# Changing a minibinder against a bacterial response regulator

The target is the response regulator FasA or ComE or BlpR from Marinilactibacillus psychrotolerans.

Target sequence: MNIFILEDNQTFKDQLMNIVICWFNKQSLPYELMLSTSNISDFLNYPFKKNSKNIYFVNVSAGQSTPYGLKIAQTIRRNDSLGHIILLDETAIYTTETYKYRISALGYIIKEEFVPEEIEGYLTYVKEVNTFMKDHSSDLLIYQQENEIQLNTSDILFFEVDTTDRNKIFVHTWDSKIKISGKISIVSLKHPDFFRCHRSYVINTRNIFRLDSYGKRALFQNGKSCRVSHRNWTKLKKKLFN

Starting binder: GITEEERARFEHLLWTMGYYIATGKAKGALREDVLDQIREALRENPAYRPVLRSFLRRNPEFAERYRRQ

Folding the sequences together gives this model.
Amino acid sequence: MNIFILEDNQTFKDQLMNIVICWFNKQSLPYELMLSTSNISDFLNYPFKKNSKNIYFVNVSAGQSTPYGLKIAQTIRRNDSLGHIILLDETAIYTTETYKYRISALGYIIKEEFVPEEIEGYLTYVKEVNTFMKDHSSDLLIYQQENEIQLNTSDILFFEVDTTDRNKIFVHTWDSKIKISGKISIVSLKHPDFFRCHRSYVINTRNIFRLDSYGKRALFQNGKSCRVSHRNWTKLKKKLFN
Amino acid sequence: GITEEERARFEHLLWTMGYYIATGKAKGALREDVLDQIREALRENPAYRPVLRSFLRRNPEFAERYRRQ
Repeated sequence: MNIFILEDNQTFKDQLMNIVICWFNKQSLPYELMLSTSNISDFLNYPFKKNSKNIYFVNVSAGQSTPYGLKIAQTIRRNDSLGHIILLDETAIYTTETYKYRISALGYIIKEEFVPEEIEGYLTYVKEVNTFMKDHSSDLLIYQQENEIQLNTSDILFFEVDTTDRNKIFVHTWDSKIKISGKISIVSLKHPDFFRCHRSYVINTRNIFRLDSYGKRALFQNGKSCRVSHRNWTKLKKKLFN
Repeated sequence: GITEEERARFEHLLWTMGYYIATGKAKGALREDVLDQIREALRENPAYRPVLRSFLRRNPEFAERYRRQ
């Protein structure tokens, strides 16, 4: 994760840096302190790049008599739509003013009430979001037919052969049934959660609601279902329940 | 439709709101800021609705609370 700090109080900045360093060391996670300064100019001149791994600690006043740090945070957000911004303040004076800047900050730390667990909580959250994103990095699939179709894998329930056209298959989603170009034998290779459960079907194992052992079917929450061959039944159960 | 950048930004807002819901934190202006940006996106482009629906399916712990928002 990439850490940025704008804080004019050296004692608090040192405390913040120590908490961050200790947390990363305890987690055995790589991090980089990209910028740590009390100088507004260092932040204004920094070439921020959009990254969901960026974490910014920004003092609201930044050593000024006005909440100039909110303008800095706004500038950061304009250049980094995915970074996580945590605002720092001595008191709660400027909390309502944050709305006007549309920063979409993750949090707001009041230094006088500050405890280390507050910072650790934000770091843990960012770790969990980034882990989730990594685990679902192929969540968007693009299929070519007459028009380009984009499908999130979370919306895909199963694929079905088209018995009338061997170069086409159906994609069953929560709301629709879509015909795309492809072969059922290749589809299971496109995502680790896809499983060839039947000669005619490839199922998204992440969306299975229940298995019906009498009918040898996988059931989805919307009432759709997909047959599972006898041969693949035990393999499917092992994949779901490990 | 929406671009990949627009989708990623919208999901960032959804995750931030999910944090507020999970922790009970960020009452007041921070919460309203994030919530207003989510509502604005949904009003301005219906293509964000499938993204929200997909997010809720992947994160069932938030689904009931999000629907009340």

All structures and binding effects here are computed predictions, not measurements.

## Contacts across the three helices

Q: In the binder, Ala8→Phe, Asp36→Glu, Arg57→Glu and Asn59→Asp alter contacts with target Leu82, Tyr99, Asp155/Trp174 and Phe132, respectively. How does this mutant stack up against the incumbent, the starting design?

A: Far behind in predicted binding. The binder shifts, and Asp59 pairs with target Arg196. Charge reversal at 57 removes the Asp155 salt bridge, possibly contributing.

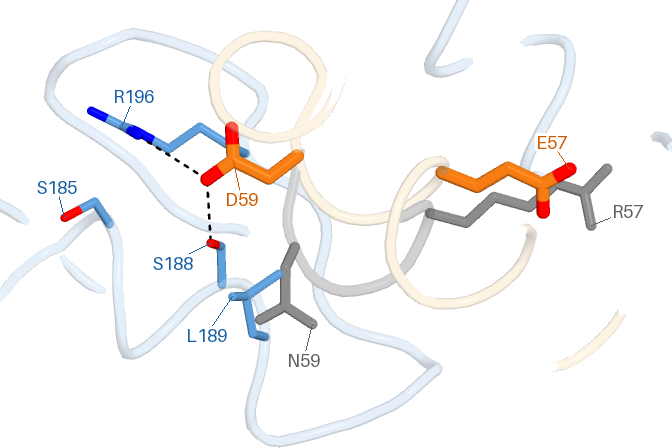
Asn59→Asp and Arg57→Glu near target Ser188 and Arg196, old binder overlaid on the new pose, with old side chains gray, new ones orange and target residues blue. Throughout, dashed lines are the polar contacts of just the one model drawn; the description keeps to bonds found in a majority of the models.

Q: Does Ala29→Ser, Asp33→Val, Arg53→His and Ser54→Asn gain or lose affinity? Ala29 touches target Thr96, Asp33 hydrogen-bonds to the target's Ile103/Ser104 backbone, and Arg53 pairs with target Asp175.

A: It loses heavily in the prediction, with no reliable placement. Valine's side chain cannot form Asp33's hydrogen bonds, one plausible cause.

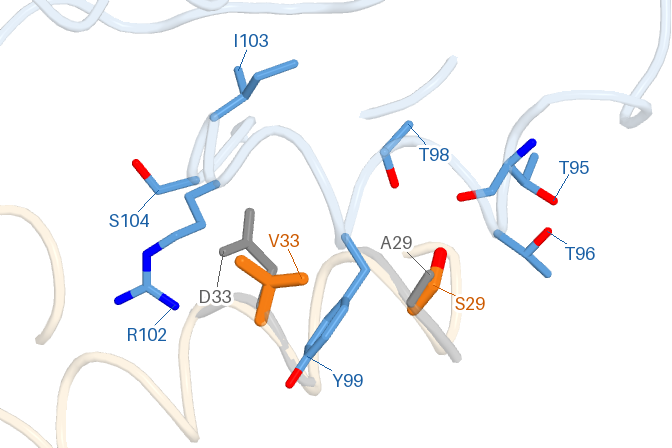
Asp33→Val and Ala29→Ser overlaid on the earlier pose, near target Thr96 and Ser104.

Q: Is Tyr20→Pro, Arg49→Phe and Arg58→Ala predicted to bind better? Tyr20 hydrogen-bonds to target Ala105's backbone, while the arginines contribute little contact.

A: No, far worse, and its position is uncertain. Proline loses that bond and may disrupt helix 1.

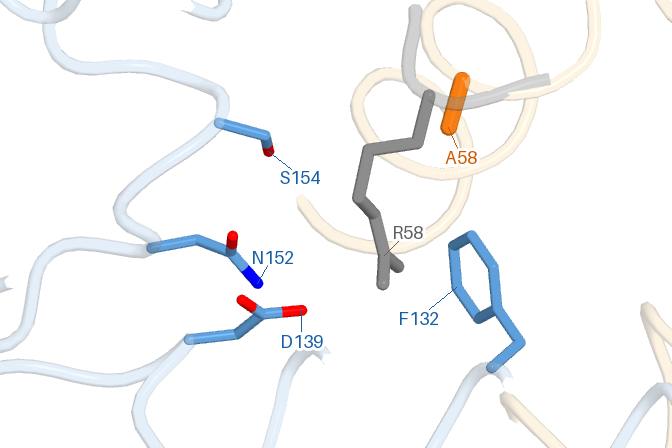
Arg58→Ala overlaid on the earlier pose, near target Phe132 and Asn152.

## Around the target's Tyr99 and Arg102

Q: How does Leu13→Ile, Ala29→Glu and Asp33→Glu compare? Leu13 grazes target Ser104, Ala29 meets target Thr96, and Asp33 lies against target Tyr99 and Arg102.

A: Far behind, as modelled. Glu33 keeps the backbone bonds, but binder Ala8 and Thr16 lose their packing on target Leu82 and Leu106. Helix 1 may sit less snugly.

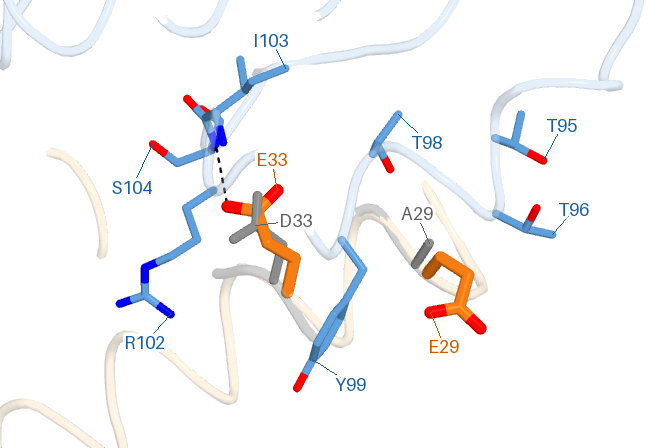
Asp33→Glu and Ala29→Glu beside target Thr96, Tyr99 and Arg102.

Q: Does affinity rise or fall with Arg9→Trp, Gln37→Trp, Glu40→Gln and Arg57→Val? Arg9 bonds to target Ser81 and Ser104, Gln37 and Glu40 to target Arg102, and Arg57 to target Asp155.

A: Predicted affinity falls sharply, and no convincing complex forms. Removing two salt bridges while adding two bulky rings probably costs too much.

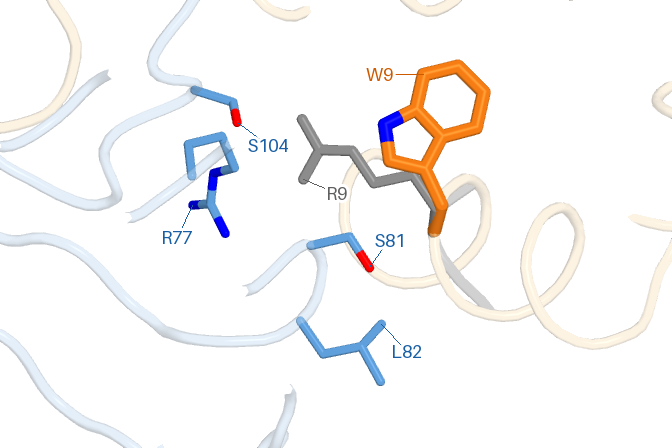
Arg9→Trp overlaid on the earlier pose, near target Arg77, Ser81 and Ser104.

Q: Is Glu32→Asp, Asp33→Asn, Asp36→Asn and Arg57→Phe the better binder? The three acids contact target Tyr99, and Arg57 touches target Asp155 and Trp174.

A: No, it is predicted far worse, without a dependable pose. Losing two negative charges near the target's positive Arg102 may hurt.

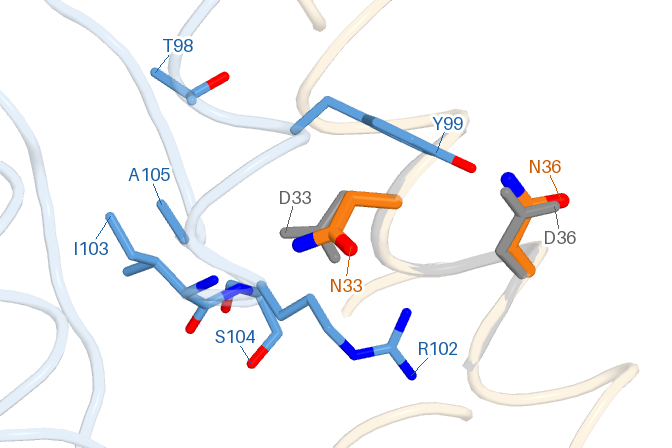
Asp33→Asn and Asp36→Asn overlaid on the earlier pose, near target Tyr99 and Arg102.

Q: Where does Glu4→Ser, Leu30→Lys, Glu32→Ser and Arg58→Ile stand? Leu30 nestles among target Thr98, Ala105, Gly107 and Tyr108, and Glu32 touches target Tyr99.

A: Far behind in the prediction, with its docking unresolved. Lysine likely brings an unwelcome charge into a largely nonpolar patch.

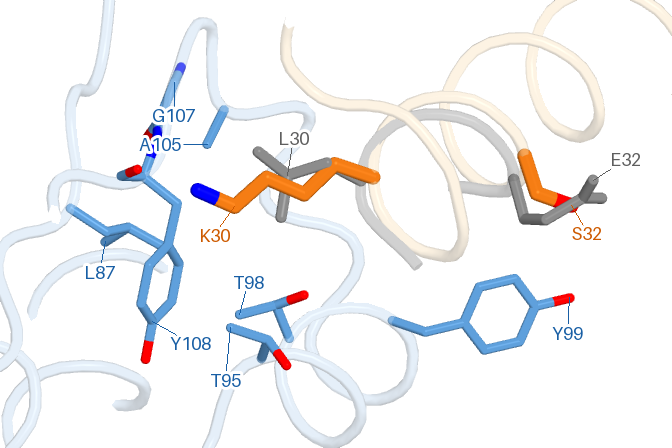
Leu30→Lys and Glu32→Ser overlaid on the earlier pose, near target Tyr99 and Tyr108.

## Helix 1 and its neighbors

Q: Does His12→Gln, Tyr19→Glu, Asn59→Phe and Gln69→Arg gain or lose affinity? His12 bonds to the target's Leu82/Gly83 backbone, and Tyr19 rests against target Leu106, Tyr122 and Tyr125.

A: A large loss is predicted. Gln12 trades the Gly83 bond for one to target His84. Glu19 keeps only Tyr125, suggesting that an acid suits this hydrophobic surface poorly.

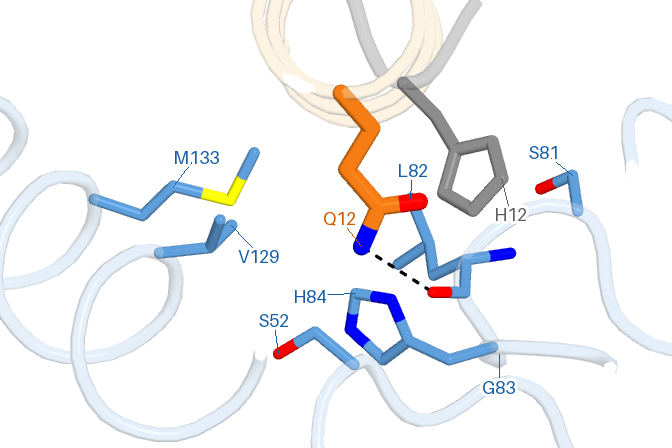
His12→Gln beside target Leu82, Gly83 and His84.

Q: Is Ala8→Glu, His12→Gln, Arg43→Glu and Glu64→Ala predicted to bind better? Ala8 and His12 touch target Leu82; the others have no lasting target contact.

A: No, worse. Glu8 only brushes Leu82, Gln12 again misses target Gly83, and binder Arg57 loses its salt bridge. Each could contribute.

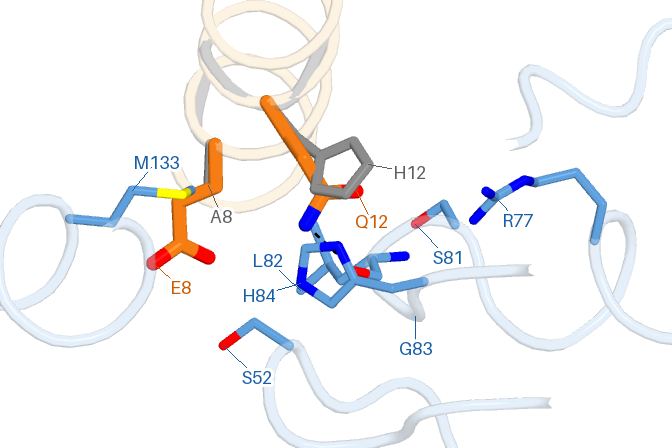
His12→Gln and Ala8→Glu near target Leu82 and His84, with the old binder overlaid on the new pose.

Q: How does His12→Gln, Trp15→Phe, Tyr19→Trp and Arg57→Trp stack up? The original residues meet target Leu82/Gly83, Val129/Phe132, Leu106/Tyr122/Tyr125 and Asp155/Trp174, respectively.

A: Behind, by prediction. The new rings retain packing, but bonds to target Gly83 and Asp155 disappear, as does Trp15's backbone bond to target Tyr125. Packing apparently fails to compensate.

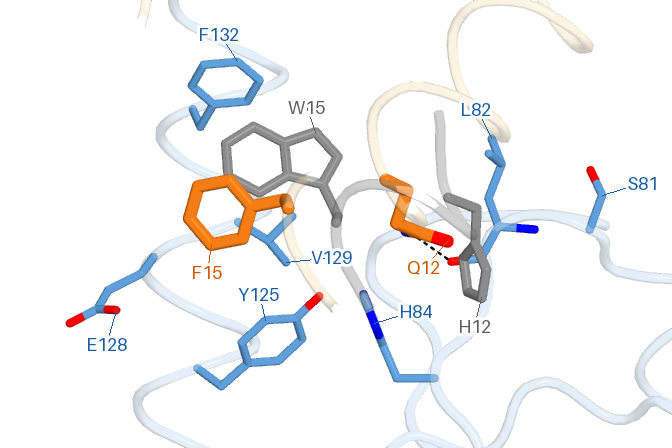
His12→Gln and Trp15→Phe near target Leu82, Val129 and Phe132.

Q: What happens to affinity with His12→Gln, Tyr19→Met, Tyr20→Arg and Ser54→Arg? His12 and Tyr20 bond to the target's backbone, while Tyr19 packs against its Leu106 patch.

A: It is predicted to drop steeply, with no trustworthy pose. Other Gln12 mutants still dock, so that change alone seems insufficient; losing Tyr20 may matter.

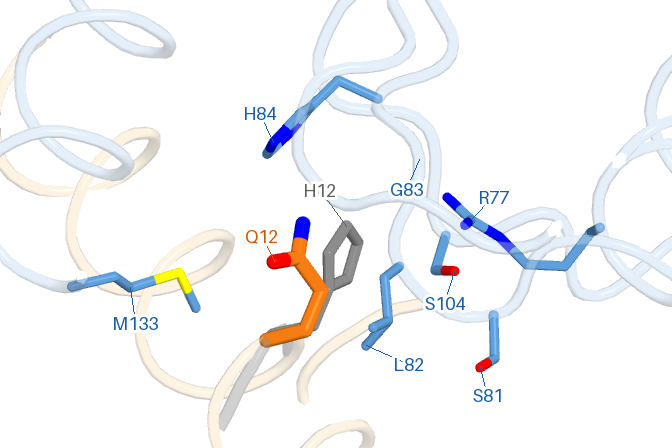
His12→Gln overlaid on the earlier pose, near target Leu82 and Gly83.

Q: Is Leu13→Ile, Leu30→Tyr, Glu32→Lys and Asp36→Leu the better binder? Leu13 grazes target Ser104, Leu30 fills the target's Ala105 patch, and both acids contact target Tyr99.

A: No, it is predicted far worse. Tyr30 reaches target Leu87 and Thr95, but Leu36 cannot keep the Tyr99 hydrogen bond. As in the other Ile13 mutant, binder Thr16 leaves target Leu106, hinting that isoleucine disturbs helix 1.

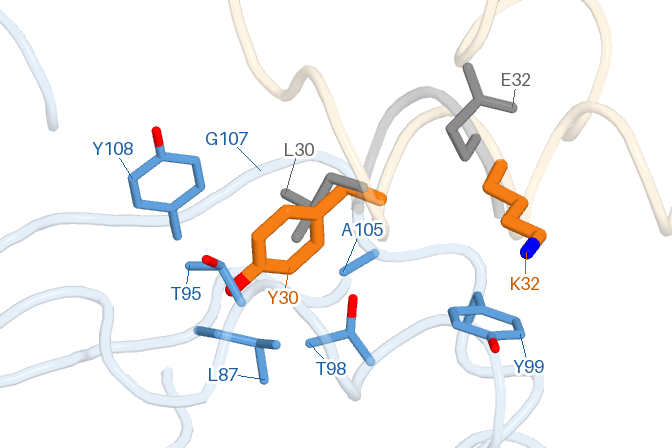
Leu30→Tyr and Glu32→Lys near target Leu87, Tyr99 and Tyr108.

## From the target's Tyr125 to the interface edges

Q: How does Trp15→Phe, Tyr19→Met and Ala29→Gly compare? Trp15 covers target Val129 and Phe132, Tyr19 meets target Tyr122 and Tyr125, and Ala29 touches target Thr96.

A: It trails in predicted binding. Phe15 and Met19 keep those partners, but Gly29 makes scant contact and may loosen helix 2. Binder Arg57's salt bridge also goes.

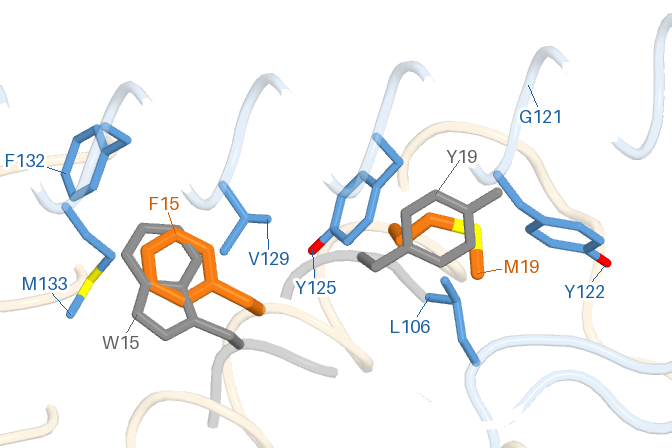
Trp15→Phe and Tyr19→Met near target Tyr122, Tyr125 and Phe132.

Q: Does Tyr19→His, Lys27→Pro, Pro50→Arg and Gln69→Arg gain or lose affinity? Only Tyr19 has steady contacts, with target Leu106, Tyr122 and Tyr125.

A: It gains predicted affinity and becomes the incumbent, carrying all four changes forward. His19 keeps those partners, and Pro27 adds packing on target Thr95 and Tyr108. Proline may also stiffen its loop, while removing Pro50 may steady helix 3, though no change is isolated.

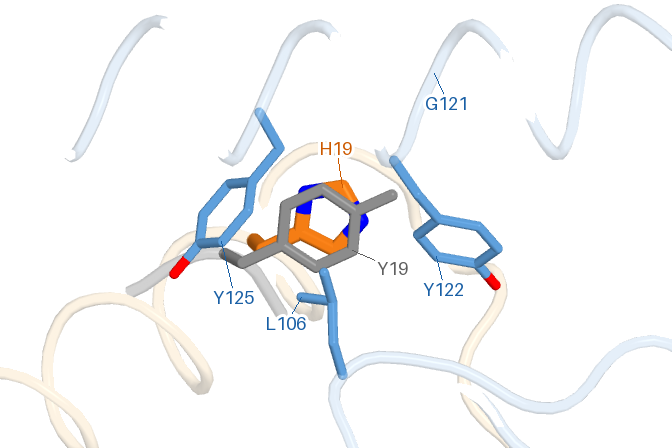
Tyr19→His beside target Leu106, Tyr122 and Tyr125.

Q: Is Glu5→Asp, His12→Met and Asp33→Asn predicted to beat this incumbent? Glu5 pairs with target Lys50, while His12 and Asp33 bond to the target's backbone.

A: No, it is far worse and finds no settled placement. Methionine cannot reproduce histidine's hydrogen bonds, and the other changes may weaken charge attraction.

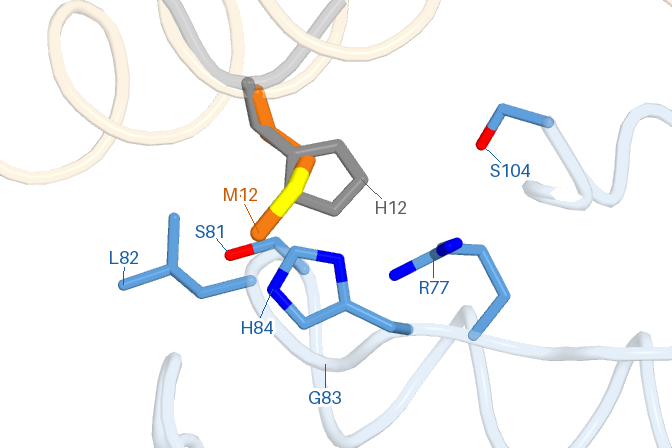
His12→Met overlaid on the earlier pose, near target Leu82 and Gly83.

Q: How does Glu32→Leu, Arg49→Phe and Asn59→Phe stack up? Glu32 touches target Tyr99, Asn59 touches target Phe132, and Arg49 has no steady partner.

A: Ahead in predicted binding, so all three changes stay. Leu32 may suit Tyr99's ring better than a charge does. Binder Trp15 gains target Met133, and His19 bonds to target Leu106's backbone and Tyr125. Both phenylalanines also appeared in losing mutants and make little or no contact here, so their role is unclear.

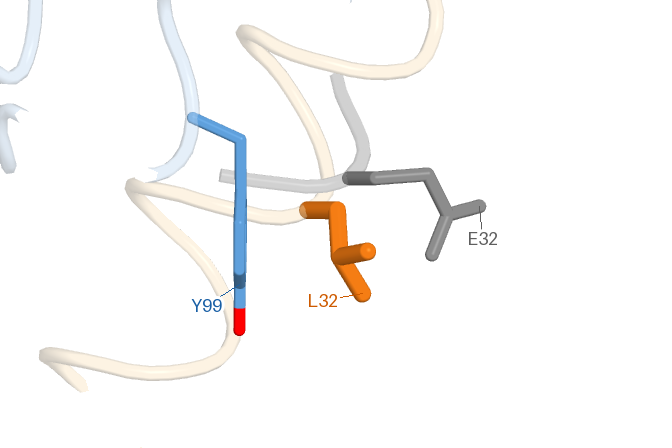
Glu32→Leu beside target Tyr99.

## The whole interface

The best design combines Tyr19→His, Lys27→Pro, Glu32→Leu, Arg49→Phe, Pro50→Arg, Asn59→Phe and Gln69→Arg. It is predicted to bind far better than the start, with a confidently modelled interface.

Final binder: GITEEERARFEHLLWTMGHYIATGKAPGALRLDVLDQIREALRENPAYFRVLRSFLRRFPEFAERYRRR

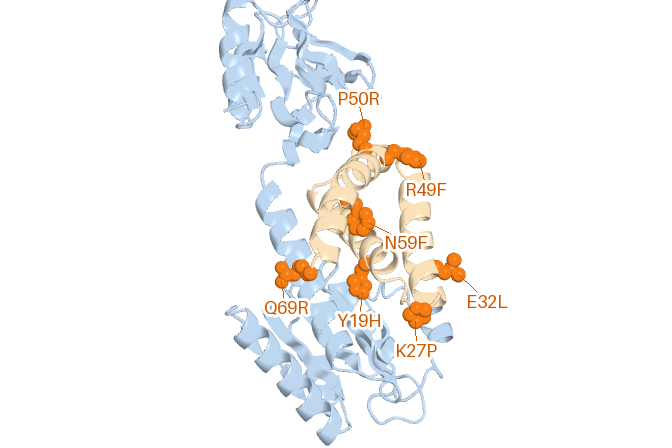
The final complex, target pale blue and binder pale orange, with changed side chains as orange spheres.

Every mutant bundles changes, so single-position preferences are inferences. The predictions favor hydrogen-bonding side chains aimed at exposed target backbone: binder Arg9 to Ser81, His12 to Leu82/Gly83, Tyr20 to Ala105, and Asp33 to Ile103/Ser104.

They favor rings against the target's Tyr125–Phe132 face, supplied by binder Trp15, His19 and Phe62. Binder Pro27 and Leu30 give nonpolar cover to target Tyr108, as Leu32 does to target Tyr99, which also hydrogen-bonds to binder Asp36. Opposite charges complete the interface: binder Glu5, Glu40 and Arg53 pair with target Lys50, Arg102 and Asp175. Binder Arg57 stays against target Trp174, though its salt bridge is absent from the final model.

The predictions argue against replacing binder His12, Tyr20 or Asp33, putting charge at 19 or 30, placing proline within helix 1, or trading polar bonds for bulk.